Tuning a nanobody against a DUF2508 protein

The surface this nanobody covers is mostly helical, with greasy and aromatic side chains lying among charged lysines and glutamates. It belongs to the target, a DUF2508 domain-containing protein from Bacillaceae, and the sequence here may be just one domain of that protein.

Target: MFFRRKNWLRNEFDQELIQQLEHLKRNWLDQQSLLERSLDPSEDAIVQTKLAEAKYFYLFKEAKKRKVKIKRP

Starting nanobody: QLQLVESGGGLVQAGGSMRLSCAASGFSIVAIMGWHRQAPGKQRELVAKIFGTYTEYDDSVKGRFTISRDNTKNTVYLQMNSLKVEDTAVYYCAAEGLRSLEFYDYWGQGTQVTVSS

Folding the sequences together gives this model.
């Protein structure tokens, strides 16, 4: 009972987390593509691309830590 | 299924160059890729890893090795220049990614690099 509720909530949360990861990855790569095609990118565009990259990799590492702890026997 | 396919490796003279390649398949996301190596009688050690625009190198290979990645193919490369006998090891491709809501640290089978004097 409690274990199955815990697993259900974990699975729903994990699905939302993976969707967020995919969104952040797309956002970063879209910004990177625009930056690479720009002949004179603004400093703001460069900073926003770096922030998008940082958000993506930060969330990936945190999500991985959560999943690794749960999977360990 | 999840797979890391390594290529390159072999015998090279000291001072020479070699390029390793590794392609990851079966993942929905591969965020981090890299290379480790294990010399006989030693522990496996990080050589280089890449994620986004960030790279990390072991001090012993800085300036000589360059890691790069083709994110469209999830393929990582290791360009090894100015090779030394001390670089002799089995080189393992590594990937941190996910498939089917599960996170994986995955390794290739390894490729032997032998540097002769």
């Amino acid at each position: 009972m409690f274990f199955r509720r815990k697993n259900w909530l974990r699975n729903e949360f994990d699905q939302e987390l993976i969707q967020q990861l995919e969104h952040l990855k797309r956002n970063w790569l879209d910004q990177q593509s625009l930056l690479e095609r720009s002949l004179d990118p603004s400093e703001d565009a460069i900073v926003q691309t770096k922030l998008a990259e940082a958000k993506y990799f930060y969330l990936f590492k945190e999500a991985k830590k959560r999943k690794v702890k749960i999977k360990r026997p | 299924q999840l797979q890391l396919v390594e290529s390159g490796g072999g015998l090279v003279q000291a001072g020479g160059s070699m390029r390793l390649s590794c392609a990851a398949s079966g993942f929905s996301i591969v965020a981090i890729m890299g290379w480790h190596r294990q010399a006989p009688g030693k522990q496996r050690e990080l050589v280089a890893k890449i994620f986004g625009t960030y790279t990390e190198y072991d001090d012993s290979v800085k300036g000589r090795f360059t890691i790069s990645r083709d994110n469209t193919k999830n393929t990582v490369y290791l360009q090894m220049n100015s090779l030394k006998v001390e670089d002799t090891a089995v080189y393992y491709c590594a990937a941190e990614g996910l498939r089917s809501l599960e996170f994986y640290d995955y390794w290739g089978q390894g490729t032997q690099v032998t540097v002769s004097s």

All structures and outcomes here come from computation, and no affinity has been measured. Residues are numbered sequentially along each chain rather than by an antibody scheme, and belong to the binder unless marked as the target's.

At the start, the binder's CDR1 loop lies against target F57, F60 and K61, CDR2 meets target K50, E53 and F57, and CDR3 covers a patch including target I18, F60 and K64. Each variant is built on the best design so far, the incumbent, and compared with it.

Q: A31 rests on target F57 and F60, and T53 hydrogen-bonds to target K50 and E53. What does A31D+T53S do to binding?

A: Predicted binding strengthens, making this the incumbent. S53 keeps the hydrogen bonds, while D31 has no steady partner. The binder shifts, bringing I29 onto target W28 and V30 onto target K25 and W28. That new packing may explain the gain, though neither change can be credited alone.

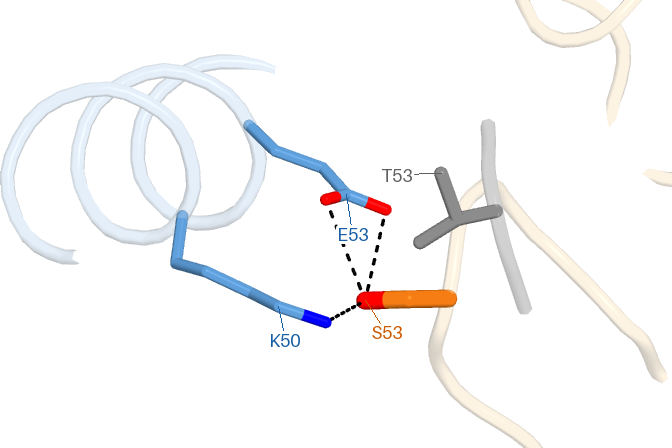
T53S beside target K50 and E53, with the old side chain gray, the new one orange and target residues blue. Dashes in these pictures mark polar contacts in a single prediction; the text goes by what most predictions agree on, which may be fewer bonds.

Q: S53 and Y54 both engage target K50 and E53, and E96 forms a salt bridge with target K64. Is there any penalty for S53P+Y54L+E96R?

A: Yes, a large predicted one, and no reliable pose emerges. Plausibly, arginine repels the target lysine, while proline removes a hydroxyl and constrains the loop.

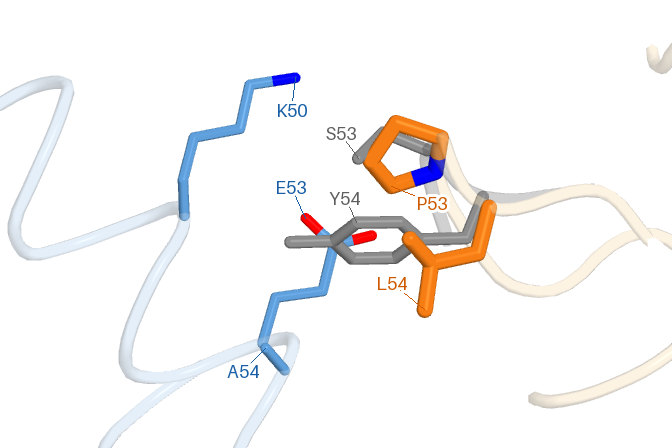
Y54L and S53P laid onto the earlier design's pose, with target K50, E53 and A54.

Q: I29 touches target W28, F51 lies on target F57 and K61, and F103 nestles among target I18, L21, F60, A63, K64 and K67. Should I worry about I29Q+F51R+F103Y?

A: Yes, binding is predicted to worsen. In a shifted pose, Q29 only grazes the target, R51 keeps target F57, and Y103 retains just target K64. All three changes add polarity, which probably suits these largely nonpolar contacts poorly.

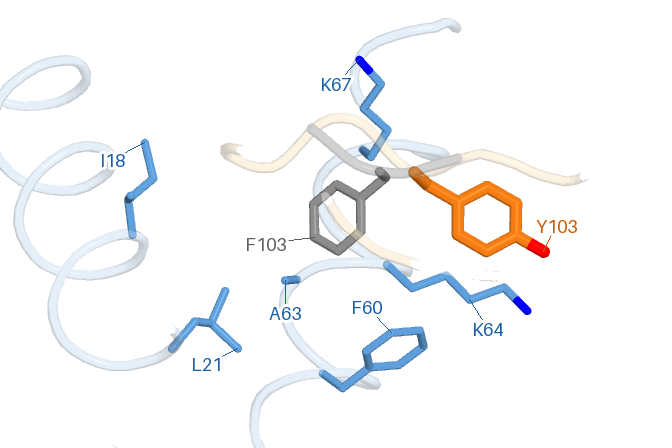
F103Y among target I18, L21, F60, A63, K64 and K67.

Q: E96 and D105 both pair with target K64. How does E96M+D105T affect binding?

A: Computed binding becomes much weaker, and the binder cannot be placed with confidence. Neither replacement is charged, so losing the attraction to that lysine is the likely cause.

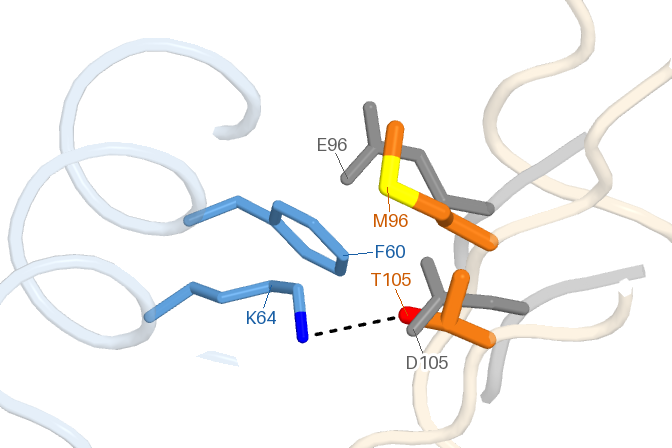
E96M and D105T with target F60 and K64.

Q: I29 leans on target W28, G52 brushes target W28, E53 and F57, and F103 covers the patch around target F60. Does I29Y+G52R+F103H cost anything?

A: Yes, the predicted cost is heavy, with no dependable pose. Arginine may crowd the space by the glycine, and histidine may be too polar to replace phenylalanine.

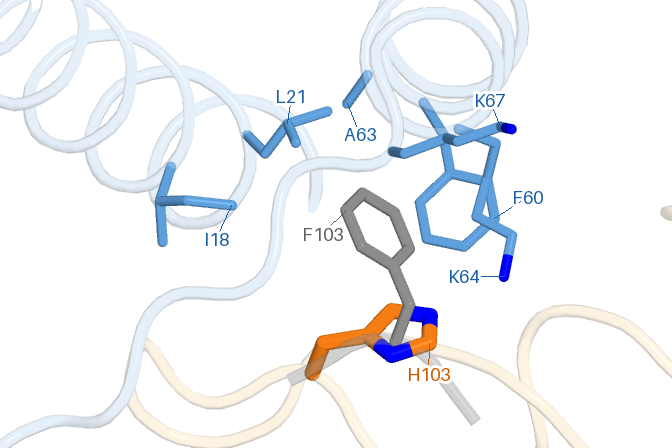
F103H with target I18, L21, F60, A63, K64 and K67.

Q: I29 contacts target W28, F51 contacts target F57 and K61, and R99 has no regular partner. Could I29F+F51L+R99S damage binding?

A: Yes, modelled binding weakens. F29 spreads over target W28, L29 and Q32, L51 meets target W28, Y56 and F57, and S99 skims target E22. S53 loses its hydrogen bond to target K50, but this mix of gains and losses offers no clear explanation.

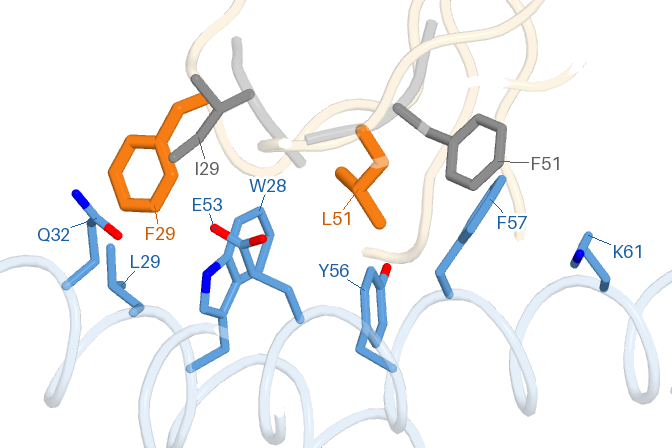
F51L and I29F with target residues including W28, L29, Q32, Y56 and F57.

Q: F51 sits on target F57 and K61, while G52 lightly touches target W28, E53 and F57, and G97 grazes target F60. What follows from F51A+G52M+G97D?

A: Binding is expected to weaken. M52 reaches target W28 and D97 pairs with target K25, but A51 hardly makes contact, and I29 and V30 leave target W28. The lost packing may outweigh the additions.

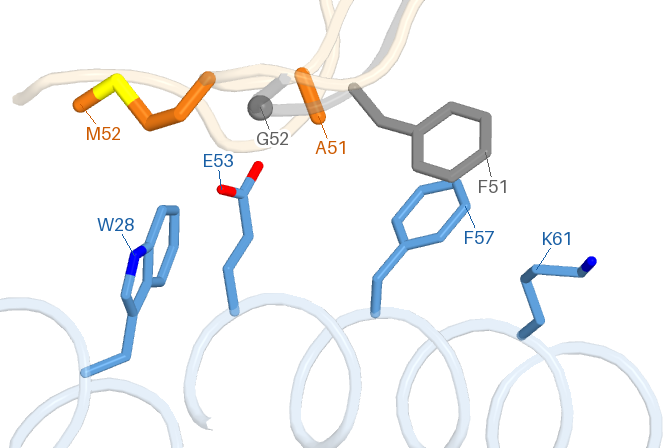
F51A and G52M near target W28, E53, F57 and K61.

Q: G97 just reaches target F60, and D105 pairs with target K64. Any penalty from G97L+D105Y?

A: Yes, a penalty is predicted. L97 finds no lasting contact, and Y105 makes a backbone hydrogen bond with target K71. The missing salt bridge may matter, as may CDR1 slipping off target W28.

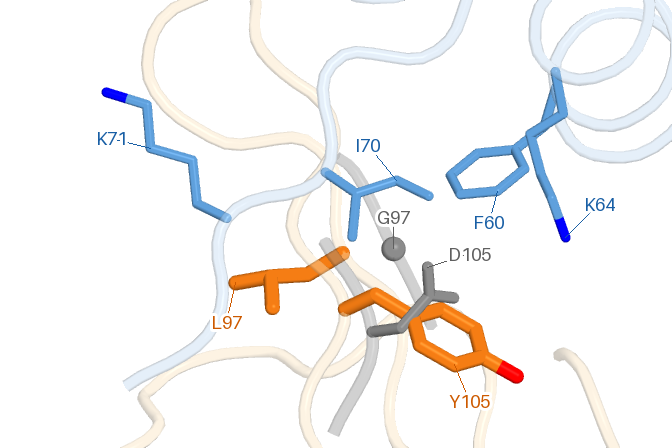
D105Y and G97L with target F60, K64, I70 and K71.

Q: E56 forms a salt bridge with target K61, and L101 lies against target I18 and E22. Is E56D+L101F cause for concern?

A: No, predicted binding is about the same, and the incumbent stays. F101 keeps the same partners, while the shorter D56 loses the bridge. That bridge may be dispensable, unless the larger ring compensates.

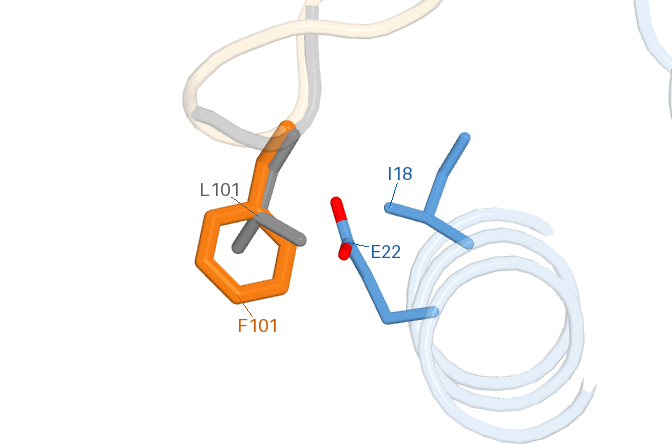
L101F against target I18 and E22.

Q: G52 skims target W28, E53 and F57, E56 pairs with target K61, and G97 brushes target F60. What is the consequence of G52A+E56R+G97E?

A: Computed binding weakens. A52 presses against target W28 and E53, but neither R56 nor E97 finds a steady partner. I29 and V30 again leave target W28, suggesting that side chains at these glycine positions disturb how the loops sit.

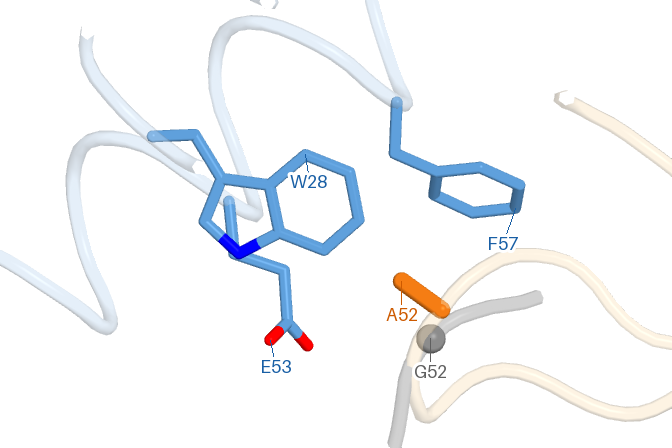
G52A beside target W28, E53 and F57.

Q: V30 touches target K25, W28 and L29, and I32 touches target F57 and F60. Is there a price for V30T+I32P?

A: Yes, predicted binding falls. P32 keeps both aromatic partners, but T30 makes only glancing contact and I29 loses target W28. A hydroxyl in a greasy spot or a stiffened backbone could be responsible.

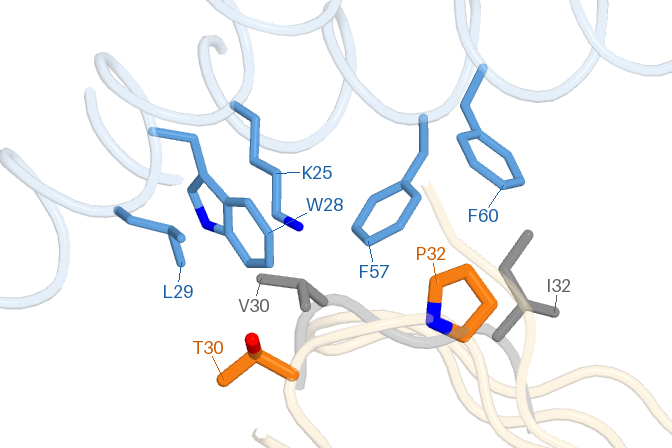
V30T and I32P with target K25, W28, L29, F57 and F60.

Q: I29 and V30 gather around target W28, and L98 rests on target L21 and F60. Should I be wary of I29L+V30I+L98F?

A: No, binding is predicted to improve, and this becomes the incumbent. L29 and I30 stay on target W28. F98 spans target I18, L21, E22 and F60 and makes a backbone hydrogen bond to target K25. The ring's wider coverage is a plausible reason, although the changes arrive together.

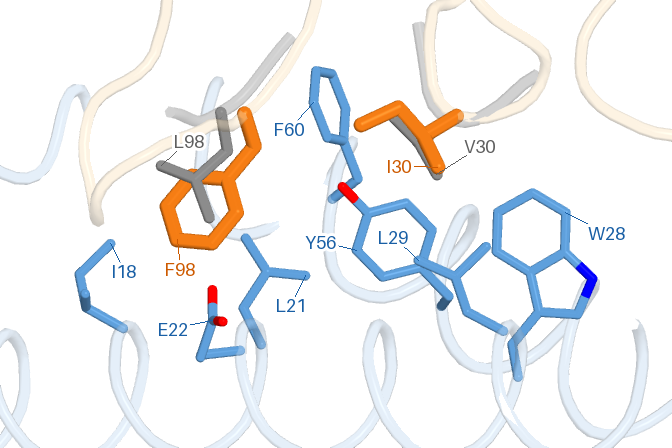
L98F and V30I with target I18, L21, E22, W28, L29, Y56 and F60.

Q: S53 and Y54 engage target K50 and E53, and F98 covers target I18, L21, E22 and F60. What does S53T+Y54G+F98L do?

A: Modelled binding becomes far weaker. T53 holds target E53, which G54 scarcely reaches, and L98 gives up target I18 and E22. Removing either ring could cost useful packing.

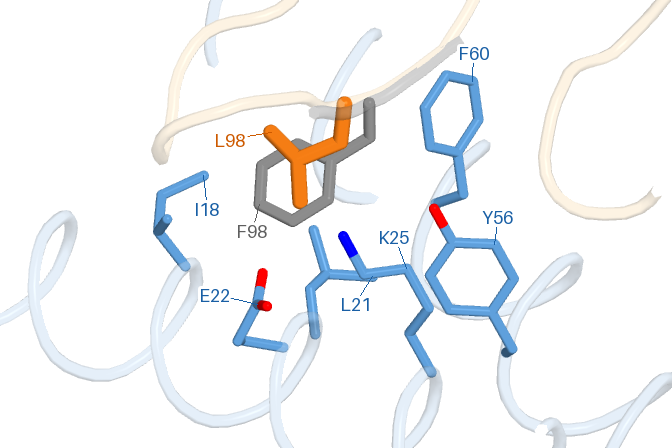
F98L with target I18, L21, E22, K25, Y56 and F60.

Q: S53 hydrogen-bonds to target K50 and E53, and F98 stretches from target I18 to F60. Any penalty from S53T+F98L?

A: Yes, a steep predicted one, even with Y54 kept. T53 lacks the bond to target K50, and L98 misses target F60. Leucine may be too small to span the whole patch.

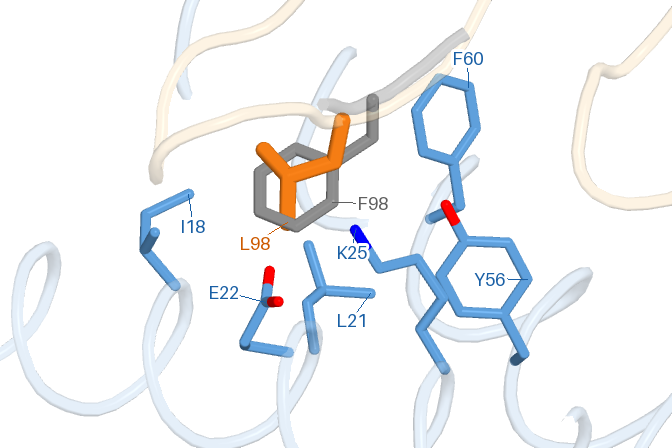
F98L beside target I18, L21, E22, K25, Y56 and F60.

Q: L29 touches target W28, Y54 meets target K50, E53 and A54, and F98 links target L21 and F60. Might L29F+Y54I+F98L hurt binding?

A: Yes, binding is expected to worsen sharply. F29 adds target L29 and I54 adds target F57, but the hydrogen bonds to target K50 disappear and L98 again misses target F60. Suspicion falls on F98L, the change these three large losses share.

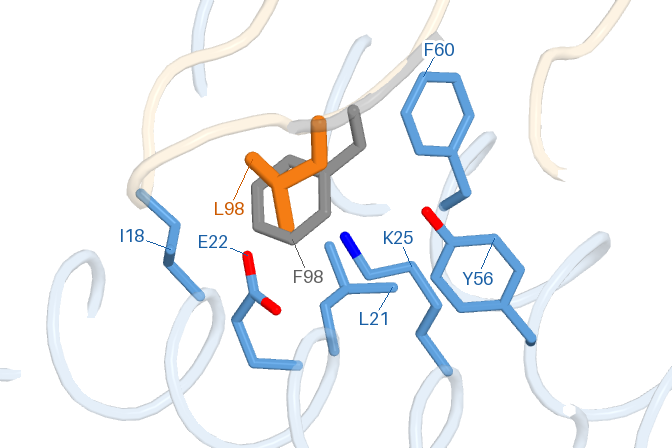
F98L among target I18, L21, E22, K25, Y56 and F60.

Q: I30 lies on target W28 and L29, and F98 on target I18, L21, E22 and F60. How does binding respond to I30L+F98H?

A: It becomes much weaker in the prediction, and the pose moves. L30 adds target K25, while H98 hydrogen-bonds to target Y56 but abandons target I18 and E22. A small polar ring seems a poor substitute here.

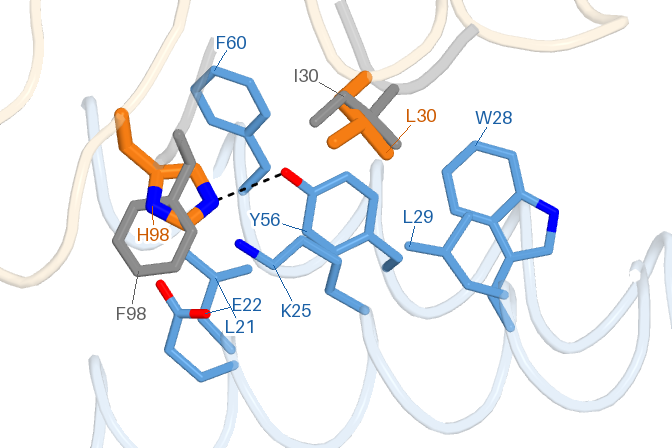
F98H and I30L with target L21, E22, K25, W28, L29, Y56 and F60.

Q: I30 contacts target W28 and L29, Y54 contacts target K50, E53 and A54, and F98 fills the patch by target F60. Does I30V+Y54I+F98L carry a penalty?

A: Yes, computed binding drops. V30 keeps its partners, I54 trades target K50 for F57, and L98 loses target I18 and F60. Reduced coverage again fits, though the contacts do not explain why this loss is milder.

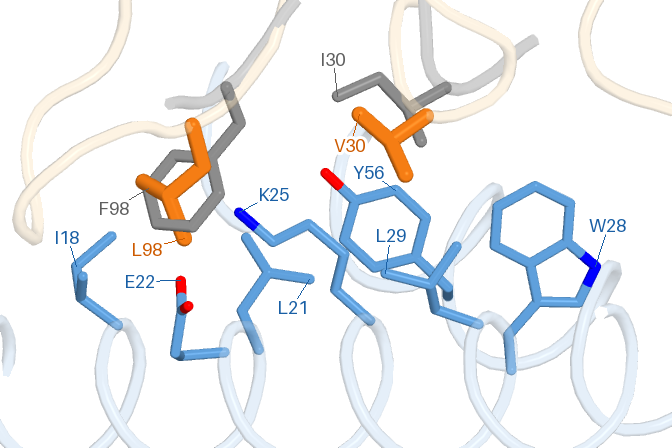
F98L and I30V with target I18, L21, E22, K25, W28, L29 and Y56.

Q: L29 rests on target W28, S53 bonds to target K50 and E53, and Y54 meets target K50, E53 and A54. Should I worry about L29F+S53T+Y54G?

A: No, predicted binding improves, and this variant takes over as incumbent. F29 covers target K25, W28 and L29 as I30 withdraws, and D31 gains a salt bridge to target K25 and a hydrogen bond to target Y56. T53 holds target E53, which G54 only brushes. The same CDR2 changes fare badly alongside F98L, so the difference probably lies in keeping F98, adding F29, or both.

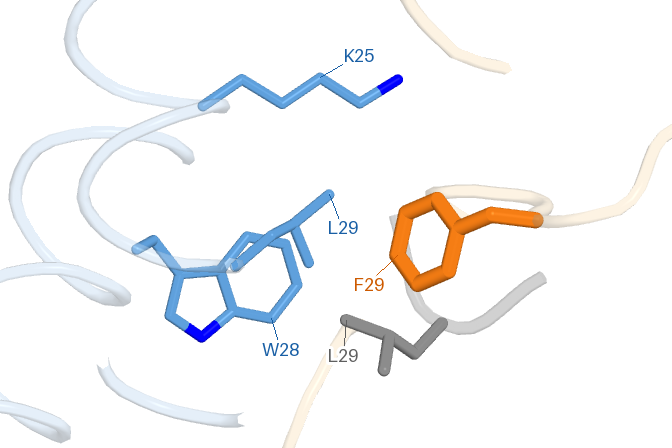
L29F with target K25, W28 and L29, the old binder laid onto the new pose.

This last variant is the best overall, differing from the start by I29F+V30I+A31D+Y54G+L98F, with position 53 back at threonine. Its predicted binding is far better than the start's, and its interface is modelled with moderate confidence.

Final nanobody: QLQLVESGGGLVQAGGSMRLSCAASGFSFIDIMGWHRQAPGKQRELVAKIFGTGTEYDDSVKGRFTISRDNTKNTVYLQMNSLKVEDTAVYYCAAEGFRSLEFYDYWGQGTQVTVSS

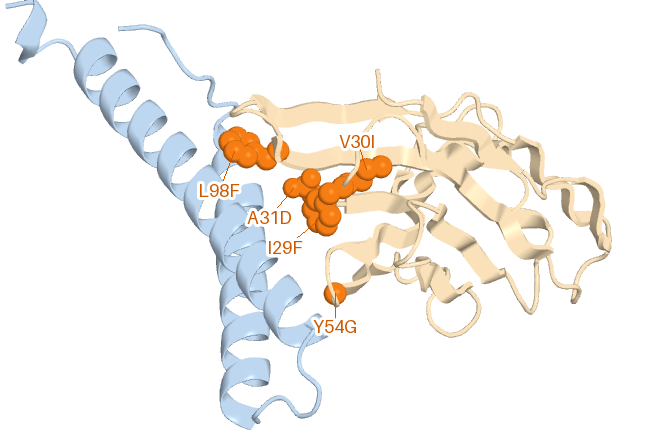
The final complex, with the target pale blue, the binder pale orange and side chains that differ from the start as orange spheres.

The predictions favor broad nonpolar packing with well-placed acids beside it. In CDR3, that means phenylalanine at 98 and 103 over target L21 and F60, leucine or perhaps phenylalanine at 101 against target I18, and acids at 96 and 105 facing target K64. In CDR1, the best design places F29 on target W28, D31 by target K25 and Y56, and I32 on target F57 and F60. In CDR2, it keeps F51 on target F57 and a small hydroxyl side chain at 53 for target E53, while position 54 can do without a ring.

The predictions disfavor variants with leucine or histidine at 98, more polar rings at 103, replacements for F51, side chains added at G52 or G97, proline at 32 or 53, or loss of the acids facing target K64. Since every variant combines changes, these are patterns rather than separate effects. Extra contacts alone are no guarantee either: F29 and the D31 salt bridge each also appear in variants predicted to bind worse.